The target is a secreted protein from Streptosporangiales.

Target sequence: MKTRTLATGVAALACSLALTGGLAAHAEAGAIPKYKAPQIFGTTFQADPGHDFTKGLHSRRNGILRGWITAVRGDGSAEYEPIKWKRDKHTEGYFVGPPEGDVTAYASPIAKKVVFLSASGCSGSGVGMTVDRRTGLGNKSCSRSTLIKRAKVGQRASLITVHKGEIVKVQEIFTP

Starting nanobody, numbered sequentially along the chain: EVQLVESGGGLVQAGGSLRLSCVASGIAFGNNATAWYRQPPGNERDWVATIFGDVTFYADSVKGRFTVSRDNAKNTLYLQMNSLEPEDTATYYCWDYQTRIWGQGTLVTVSS

Backbone model:
Amino acid sequence: MKTRTLATGVAALACSLALTGGLAAHAEAGAIPKYKAPQIFGTTFQADPGHDFTKGLHSRRNGILRGWITAVRGDGSAEYEPIKWKRDKHTEGYFVGPPEGDVTAYASPIAKKVVFLSASGCSGSGVGMTVDRRTGLGNKSCSRSTLIKRAKVGQRASLITVHKGEIVKVQEIFTP
Amino acid sequence: EVQLVESGGGLVQAGGSLRLSCVASGIAFGNNATAWYRQPPGNERDWVATIFGDVTFYADSVKGRFTVSRDNAKNTLYLQMNSLEPEDTATYYCWDYQTRIWGQGTLVTVSS
């Protein structure tokens, strides 16, 4: 009788906690879902056929965009667009945005707890190289204010993670 | 004074292989971006390959045949060139993106 109540109750709570554990894992604080990353130096723009670009700038769907921030609004929202790697005979290439006249662009609030991973340290517009050796992606955590300051100065190739209408991660792509 | 010195060039038959070296002095390559370029006779300098960290890029014309690598202990950039073709004939240059310095070049001639 005594082992029946405690063991059964704990097992039932463990099963219930396993179900809520699944929900808790989904709602785990600070966790960004693992979206499929694009090719870092991909040569095509990422398609977004479900987005209505005629309705003014609004948030991209959940996922990782290879892109750059083109403006930061007074309310702290960022405008951003897709980029692609353009090969060149005389150089290794460079990133380009959509051609003139292309309306492909987005806007999203920058999350208060945004993860910003810099490829060039945290000082000013960037100094040095702070990258994962295998990927060339930024690995230096910097503040939200550093992200905003840099985005106001110039376009920086990045992997931009959008989740539930917000920019939750910006990871710079190092280019030579 | 920072210097880059290329070596390993020479005359080779089509289908052959060469390994080029670029030794730096006055600067450590480390994980910084460095590259190989080449200048065919009478032509502009063309990009060949770049390395930073372990990330490598190749011009389409050399992809699958050339391999760029770096030995930081020897402060040396390498270009392994396999399946050489007459159109690979050029002076090959080492480039350092941080200092914006060229080496003096090493001539590769591929005979048909």
């Amino acid at each position: 009788m005594k082992t029946r109540t405690l063991a059964t109750g704990v097992a039932a709570l463990a099963c219930s906690l396993a179900l809520t554990g699944g929900l808790a894992a989904h709602a785990e604080a600070g966790a960004i879902p693992k979206y499929k990353a694009p090719q870092i130096f991909g040569t095509t723009f990422q398609a977004d056929p479900g987005h209505d670009f005629t309705k003014g700038l609004h948030s991209r769907r959940n996922g990782i965009l290879r892109g750059w921030i083109t403006a930061v609004r007074g309310d702290g929202s960022a405008e951003y667009e897709p980029i692609k790697w353009k090969r060149d005979k005389h150089t290794e290439g460079y990133f380009v945005g959509p051609p003139e006249g292309d309306v492909t662009a987005y806007a999203s609030p920058i999350a208060k707890k945004v993860v910003f991973l810099s490829a060039s340290g945290c000082s000013g517009s960037g100094v040095g190289m702070t990258v994962d050796r295998r990927t060339g992606l930024g690995n230096k955590s910097c503040s939200r204010s550093t992200l905003i300051k840099r985005a106001k100065v110039g376009q920086r190739a990045s992997l931009i993670t959008v989740h539930k209408g917000e920019i939750v991660k910006v990871q710079e792509i190092f280019t030579p | 004074e920072v210097q880059l010195v290329e070596s390993g060039g020479g005359l080779v038959q089509a289908g052959g292989s060469l390994r080029l070296s670029c030794v730096a002095s006055g600067i450590a390559f480390g994980n910084n971006a460095t590259a190989w370029y080449r200048q065919p006779p009478g032509n502009e300098r063309d990009w060949v390959a770049t390395i930073f960290g372990d990330v490598t890029f190749y011009a389409d014309s050399v992809k699958g045949r050339f391999t760029v690598s770096r030995d930081n202990a020897k402060n040396t950039l390498y270009l392994q060139m396999n399946s050489l073709e007459p159109e690979d004939t050029a002076t090959y240059y080492c480039w350092d993106y941080q200092t914006r310095i060229w080496g003096q070049g090493t001539l590769v001639t591929v005979s048909s």

All structures here are models, and every effect on binding is a computed estimate that has not been tested by experiment.

The first design makes the substitution V55L in the binder's CDR2, and the predicted effect is negative. In the parent sequence, V55 rests against the target's T135. Leucine is also hydrophobic but branches farther from the backbone, so it may fit these surroundings less well. The variant cannot be placed reliably on the target, which leaves its contacts unknown.

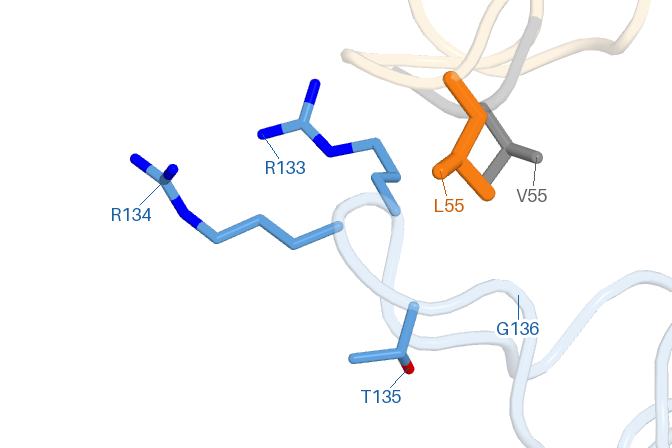
V55L beside the target's R133 to G136, with the old side chain in gray, the new one in orange and target residues in blue. Only one of the repeated predictions is pictured each time, with dashes for its possible hydrogen bonds; a bond that most other predictions lack is treated as absent in the text.

Y97F, in CDR3, is predicted to be severely damaging. Y97 hydrogen-bonds to the target's E92 and lies against its P176. Phenylalanine keeps the ring but lacks the hydroxyl, and the complex no longer takes a well-defined form. The likely lesson is that the acidic E92 needs a hydrogen-bond donor opposite it.

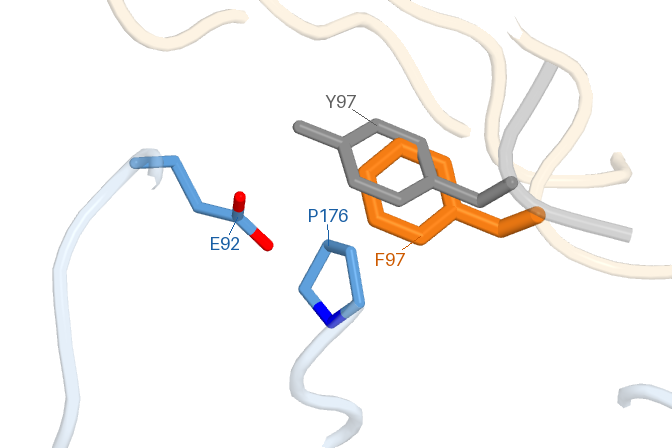
Y97F with the target's E92 and P176.

A33K in CDR1 has a strongly negative predicted effect. The methyl group of A33 touches the target's P176. No dependable binding geometry emerges with lysine, whose long, charged side chain is probably hard to accommodate so close to a nonpolar ring.

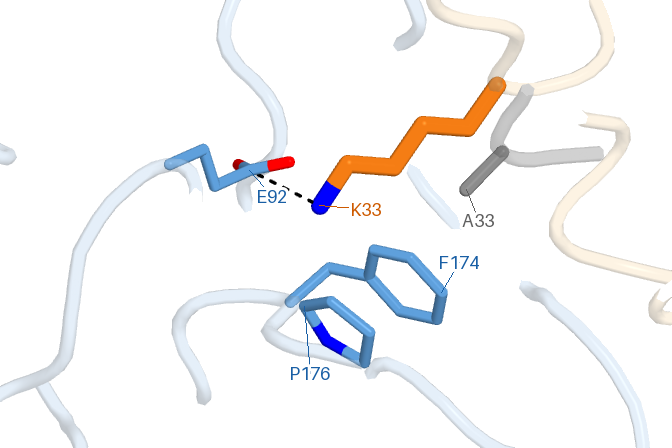
A33K with the target's E92, F174 and P176.

The next design combines G53R, D54V and V55R in CDR2 and is predicted to be highly damaging. In the parent sequence, G53 only grazes the target's R133 and V55 meets its T135. D54 lies along R133, forming both a salt bridge and a hydrogen bond between the two backbones. Removing that acid while adding two arginines near a basic loop plausibly turns attraction into repulsion. However, the variant's placement is uncertain, and no single substitution can be blamed.

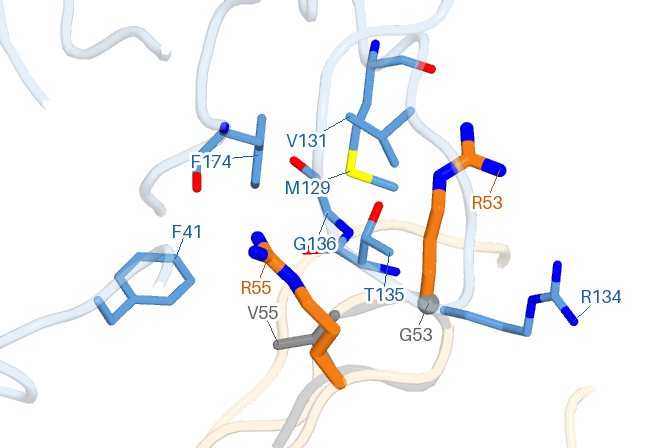
V55R and G53R, laid onto the parent's pose, with target residues including M129, V131, R134 and T135.

For N31L in CDR1, the predicted effect is large and negative. N31 touches the target's R133 and hydrogen-bonds to it. A leucine side chain is similar in size but cannot accept a hydrogen bond. The model does not settle on a binding mode, which suggests that the polar contact matters.

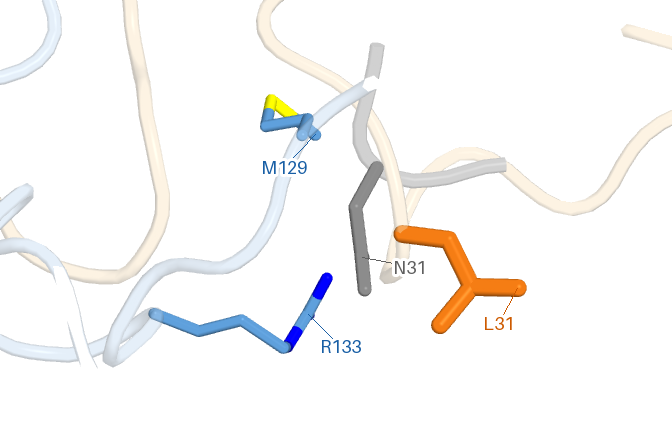
N31L with the target's M129 and R133.

F52L in CDR2 is predicted to be damaging. The ring of F52 sits among the target's M129, F174 and P176, which together form a hydrophobic patch. Leucine is smaller and lacks a flat face, so it may cover the patch less fully, although its own contacts cannot be established.

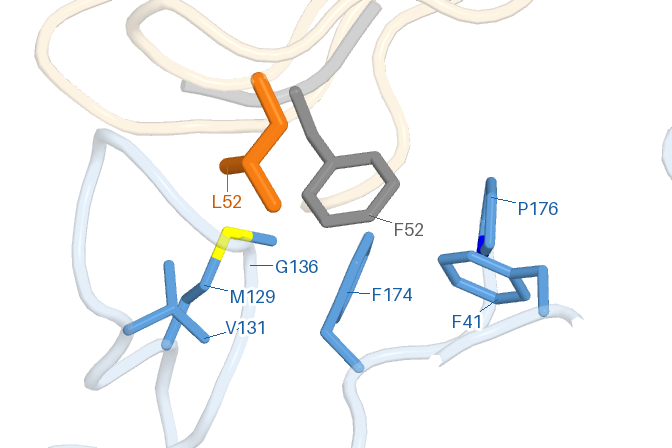
F52L with target residues including M129, F174 and P176.

The predicted effect of F57S, also in CDR2, is negative. F57 makes an aromatic contact with the target's F41. A small, polar serine would be expected to leave that surface uncovered, though the resulting model is too uncertain to show it.

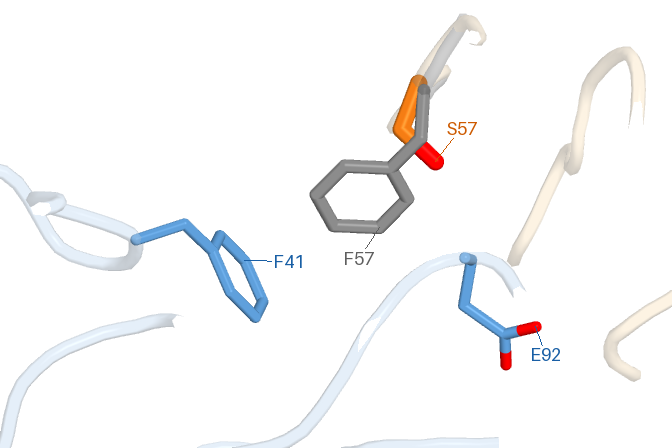
F57S, laid onto the parent's pose, with the target's F41 and E92.

T50S, which removes a methyl group in CDR2, is predicted to be very damaging. T50 has only marginal contact with the target's E92 and P176, yet the serine variant finds no reliable position on the target. The contacts do not explain so large an effect. The methyl may help orient the hydroxyl or support neighboring side chains.

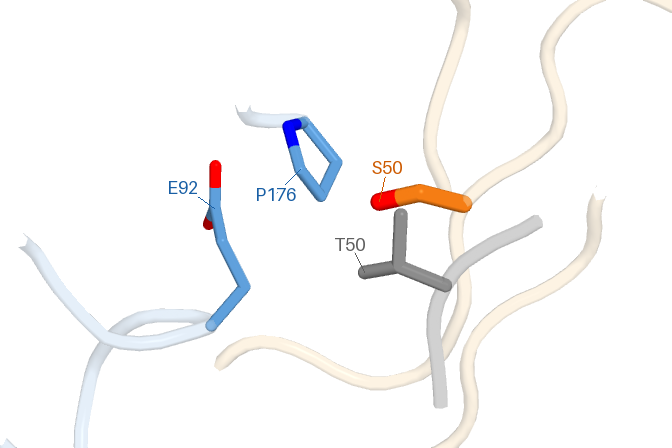
T50S with the target's E92 and P176.

Together, A33T, F52M and V55L have a negative predicted effect. The original residues touch the target's P176, its hydrophobic patch and its T135, respectively, and what their replacements touch is unresolved. V55L is unfavorable alone in this parent sequence, and losing the ring at position 52 may also cost something, so the design says little about A33T.

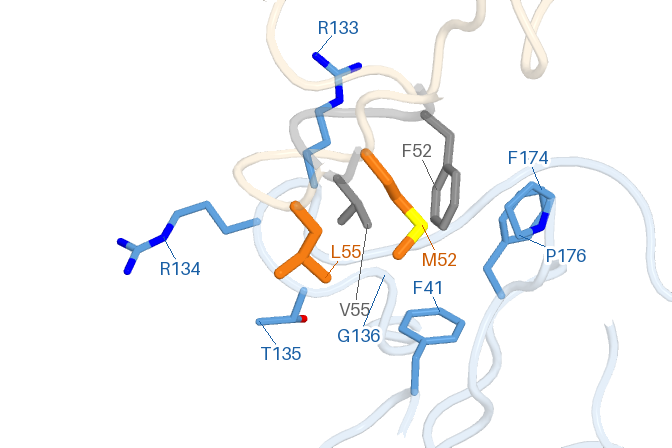
F52M and V55L with target residues including F41, T135, F174 and P176.

G53L in CDR2 is predicted to be advantageous. Where glycine hardly reaches the target's R133, leucine nestles against its M129, V131 and R133, probably burying nonpolar surface that was left open. The rest of the interface also adjusts. T50 now touches and hydrogen-bonds to the target's E92, and F52 reaches its T175. The binder gives up the hydrogen bond from D46 to the target's H90, as well as the packing of N31 against R133 and of Y97 against P176. This design becomes the parent sequence.

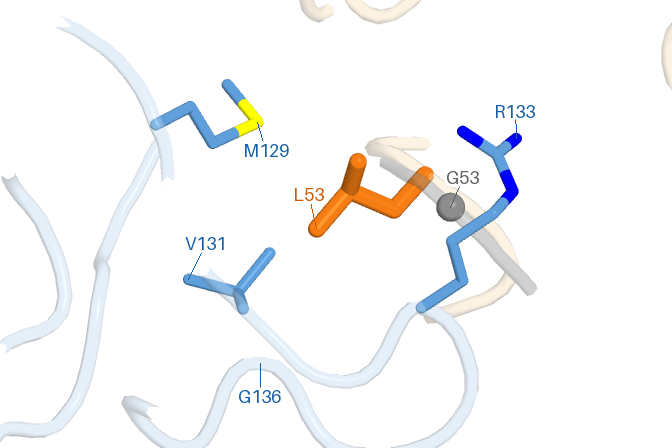
G53L with the target's M129, V131, R133 and G136.

With Y97K in CDR3, the predicted effect is strongly positive. In the parent sequence, the tyrosine lies against the target's E92 and hydrogen-bonds to it. Lysine forms a salt bridge with E92, touches the target's P176 and donates a hydrogen bond to the backbone of that proline. Its flexible chain and charged amine seem well suited to serving both partners. Read alongside Y97F, this suggests that polar bonding matters more here than an aromatic ring. Y97K is carried forward with G53L.

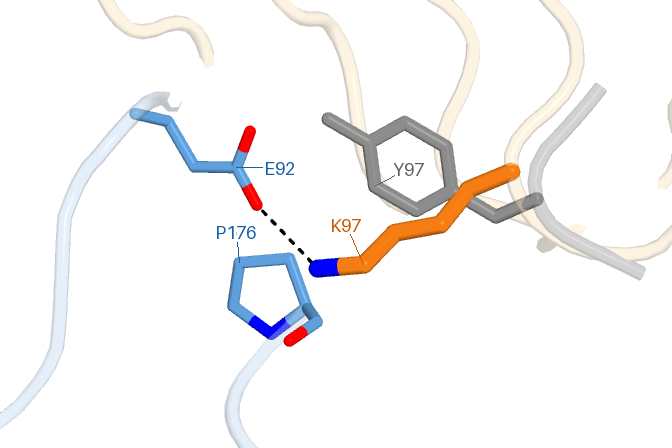
Y97K with the target's E92 and P176.

Y58D, in CDR2, is predicted to be tolerated, with essentially no change. Y58 is only in faint contact with the target's R87. D58 hydrogen-bonds to that arginine through its own backbone, but the new carboxylate forms no salt bridge, which may be why the charge brings no benefit. The parent sequence keeps Y58.

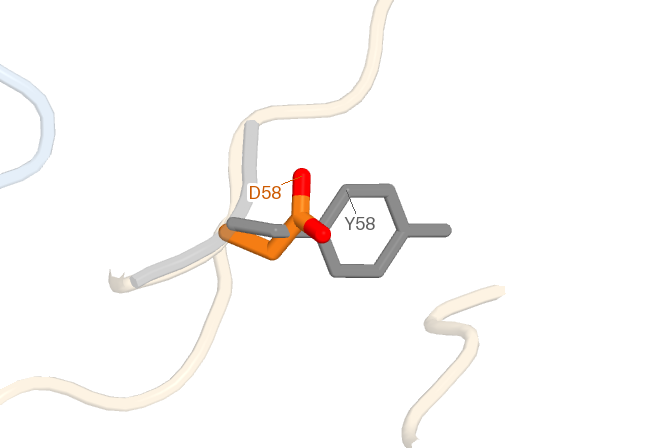
Y58D, with no target residue close enough to be drawn.

The CDR2 substitution V55T is predicted to be severely damaging. V55 now touches both F41 and T135 of the target. Threonine retains the contact with F41 but loses T135, and the binder's L53 loses contact with the target's V131. Since valine and threonine have nearly the same shape, the likely cause is a hydroxyl placed where a nonpolar group fits better.

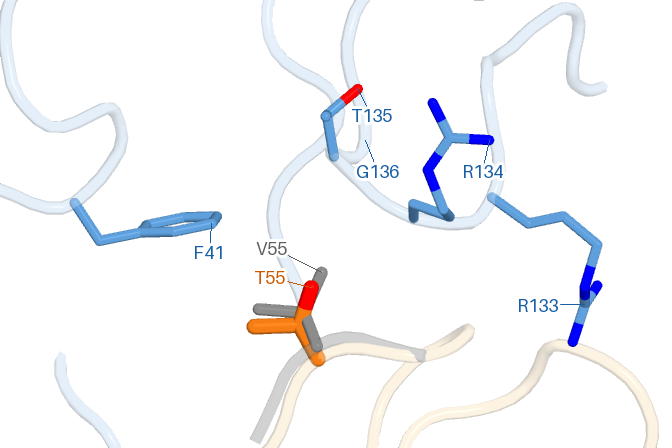
V55T with the target's F41 and R133 to G136.

For N31D in CDR1, the predicted effect is neutral. N31 touches the target's M129 and hydrogen-bonds to its R133. Aspartate forms a salt bridge with R133 instead, but neither it nor the binder's F52 stays in contact with M129. The gain and the losses may cancel. Unlike leucine, both side chains offer the arginine an oxygen. N31 remains in the parent sequence.

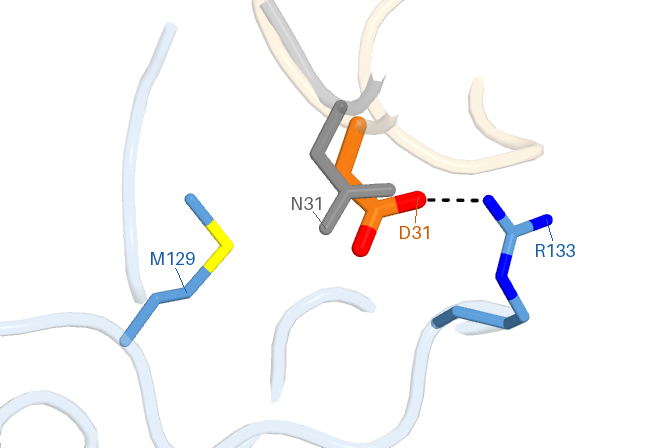
N31D with the target's M129 and R133.

A design combining G30E and A33T in CDR1 with V55M in CDR2 is predicted to be advantageous. G30 has no consistent contact, whereas E30 hydrogen-bonds through its own backbone to the target's R133. T33 keeps alanine's contact with the target's P176. M55 retains the target's F41 and T135 and extends to its R134 and G136, as a long, flexible side chain can, while L53 loses the target's V131. The broader reach of methionine and the new hydrogen bond are both plausible contributors, but this design cannot separate them. All three substitutions enter the parent sequence.

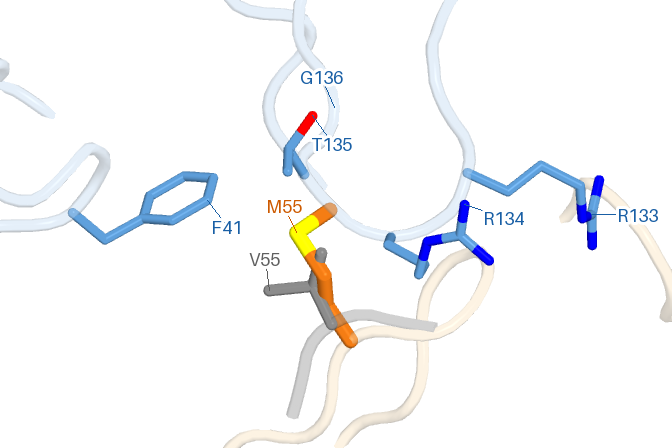
V55M with the target's F41 and R133 to G136.

M55L is predicted to be tolerated, leaving the design about level with its parent. Leucine holds on to the target's F41 and T135 but not its R134 and G136, and the binder's D54 loses its salt bridge to the target's R133. These losses cost surprisingly little, so methionine's extra reach appears dispensable. Because V55L is unfavorable in the starting sequence, the fit of leucine probably depends on the surrounding residues. M55 is retained.

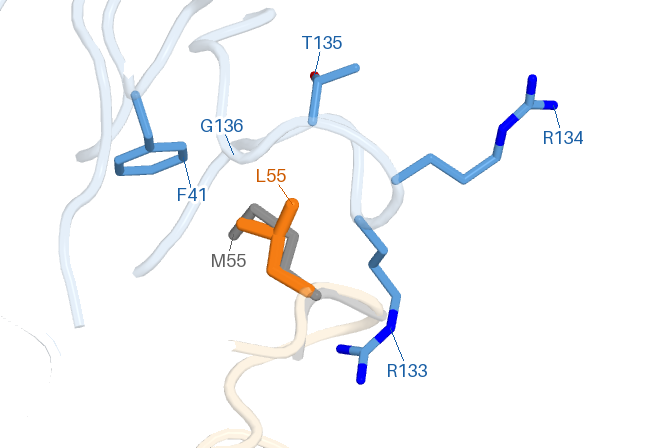
M55L with the target's F41 and R133 to G136.

The combination of N31P, T33P and L53T, spanning CDR1 and CDR2, has a strongly negative predicted effect. P31 still touches the target's M129 but lacks asparagine's hydrogen bond to its R133. P33 adds the target's F174 to the existing contact with P176. T53 stays against R133 and hydrogen-bonds to its backbone, but gives up M129. Elsewhere, the binder's E30 trades its backbone hydrogen bond for a salt bridge with R133, F52 loses the target's T175, and F57 loses the target's W85. Two prolines may strain CDR1, and threonine offers less hydrophobic surface than leucine, but their separate effects are unknown.

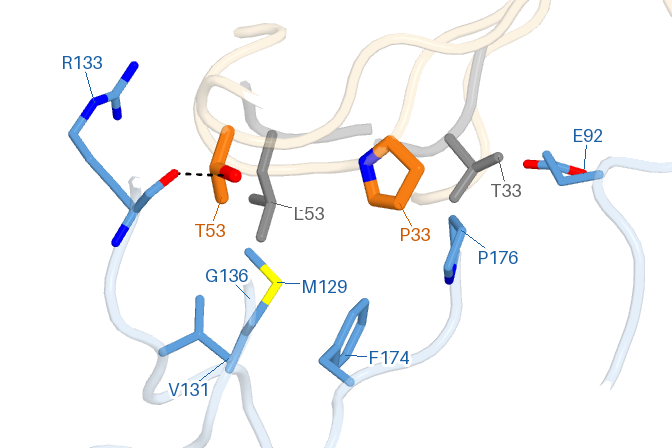
L53T and T33P with target residues including M129, R133, F174 and P176.

F57L in CDR2 is predicted to be damaging. In the parent sequence, F57 spans the target's F41, W85, E92 and P176, while leucine reaches only W85 and E92. The binder's F52 gains the target's F41 but loses its M129 and T175. L53 regains the target's V131, and the framework residue W47 forms a hydrogen bond between its backbone and that of the target's K89. These gains evidently do not compensate. As with F57S, the result points to a need for a broad ring here.

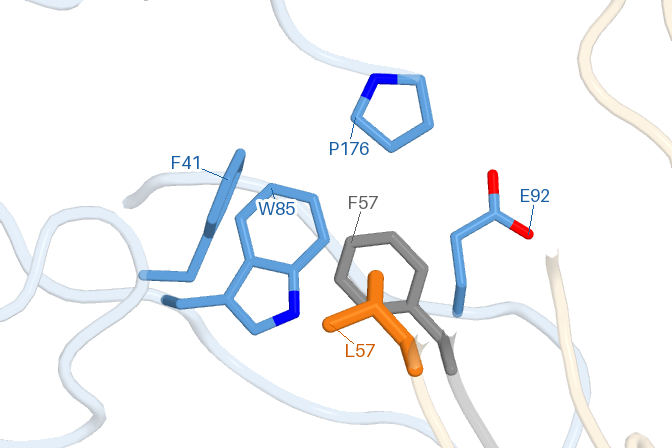
F57L with the target's F41, W85, E92 and P176.

The best design overall carries G30E, A33T, G53L, V55M and Y97K. Its predicted binding is much better than that of the starting nanobody, and its interface is modeled with confidence.

Final sequence: EVQLVESGGGLVQAGGSLRLSCVASGIAFENNTTAWYRQPPGNERDWVATIFLDMTFYADSVKGRFTVSRDNAKNTLYLQMNSLEPEDTATYYCWDKQTRIWGQGTLVTVSS

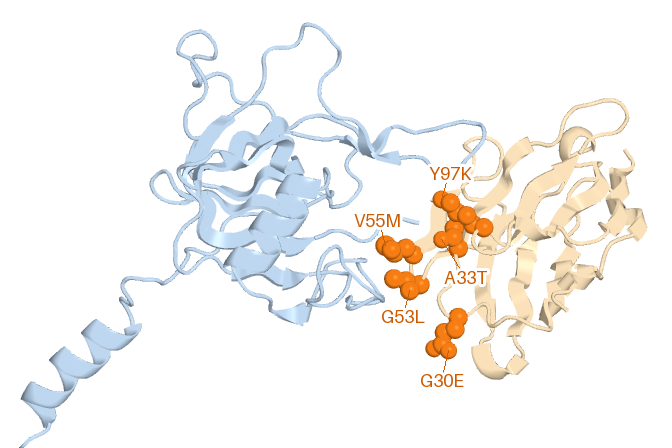
The whole final complex, with the target in pale blue, the binder in pale orange and the side chains that differ from the start as orange spheres.

The predictions favor a binder that covers the target's hydrophobic surface while supplying polar partners for its E92 and R133. Opposite E92, they favor lysine at binder position 97, which also bonds to the backbone of the target's P176, and threonine at position 50. Opposite R133, they favor asparagine or aspartate at binder position 31. D54 and the backbone of E30 also engage that arginine, though neither is tested alone.

For the hydrophobic surface, the models prefer phenylalanine at binder positions 52 and 57, covering the target's M129, F174 and P176 and its F41 and W85. Leucine suits position 53, beside the target's M129 and R133. Position 55, facing the target's F41 and T135, favors a nonpolar residue, with methionine and leucine comparable in the final sequence. A compact alanine or threonine fits position 33.

The predictions argue against shrinking either phenylalanine, or placing serine at position 50, threonine at 55, lysine at 33, leucine at 31 or phenylalanine at 97. They also disfavor the combinations that bring arginines into CDR2 or prolines into CDR1. In the framework, Y37 and W47 meet the target's H90 to E92 loop, D60 pairs with its R87, and K63 and R70 sit near the like charges of its R87 and R133. None of these framework positions is varied, so their predicted importance remains open.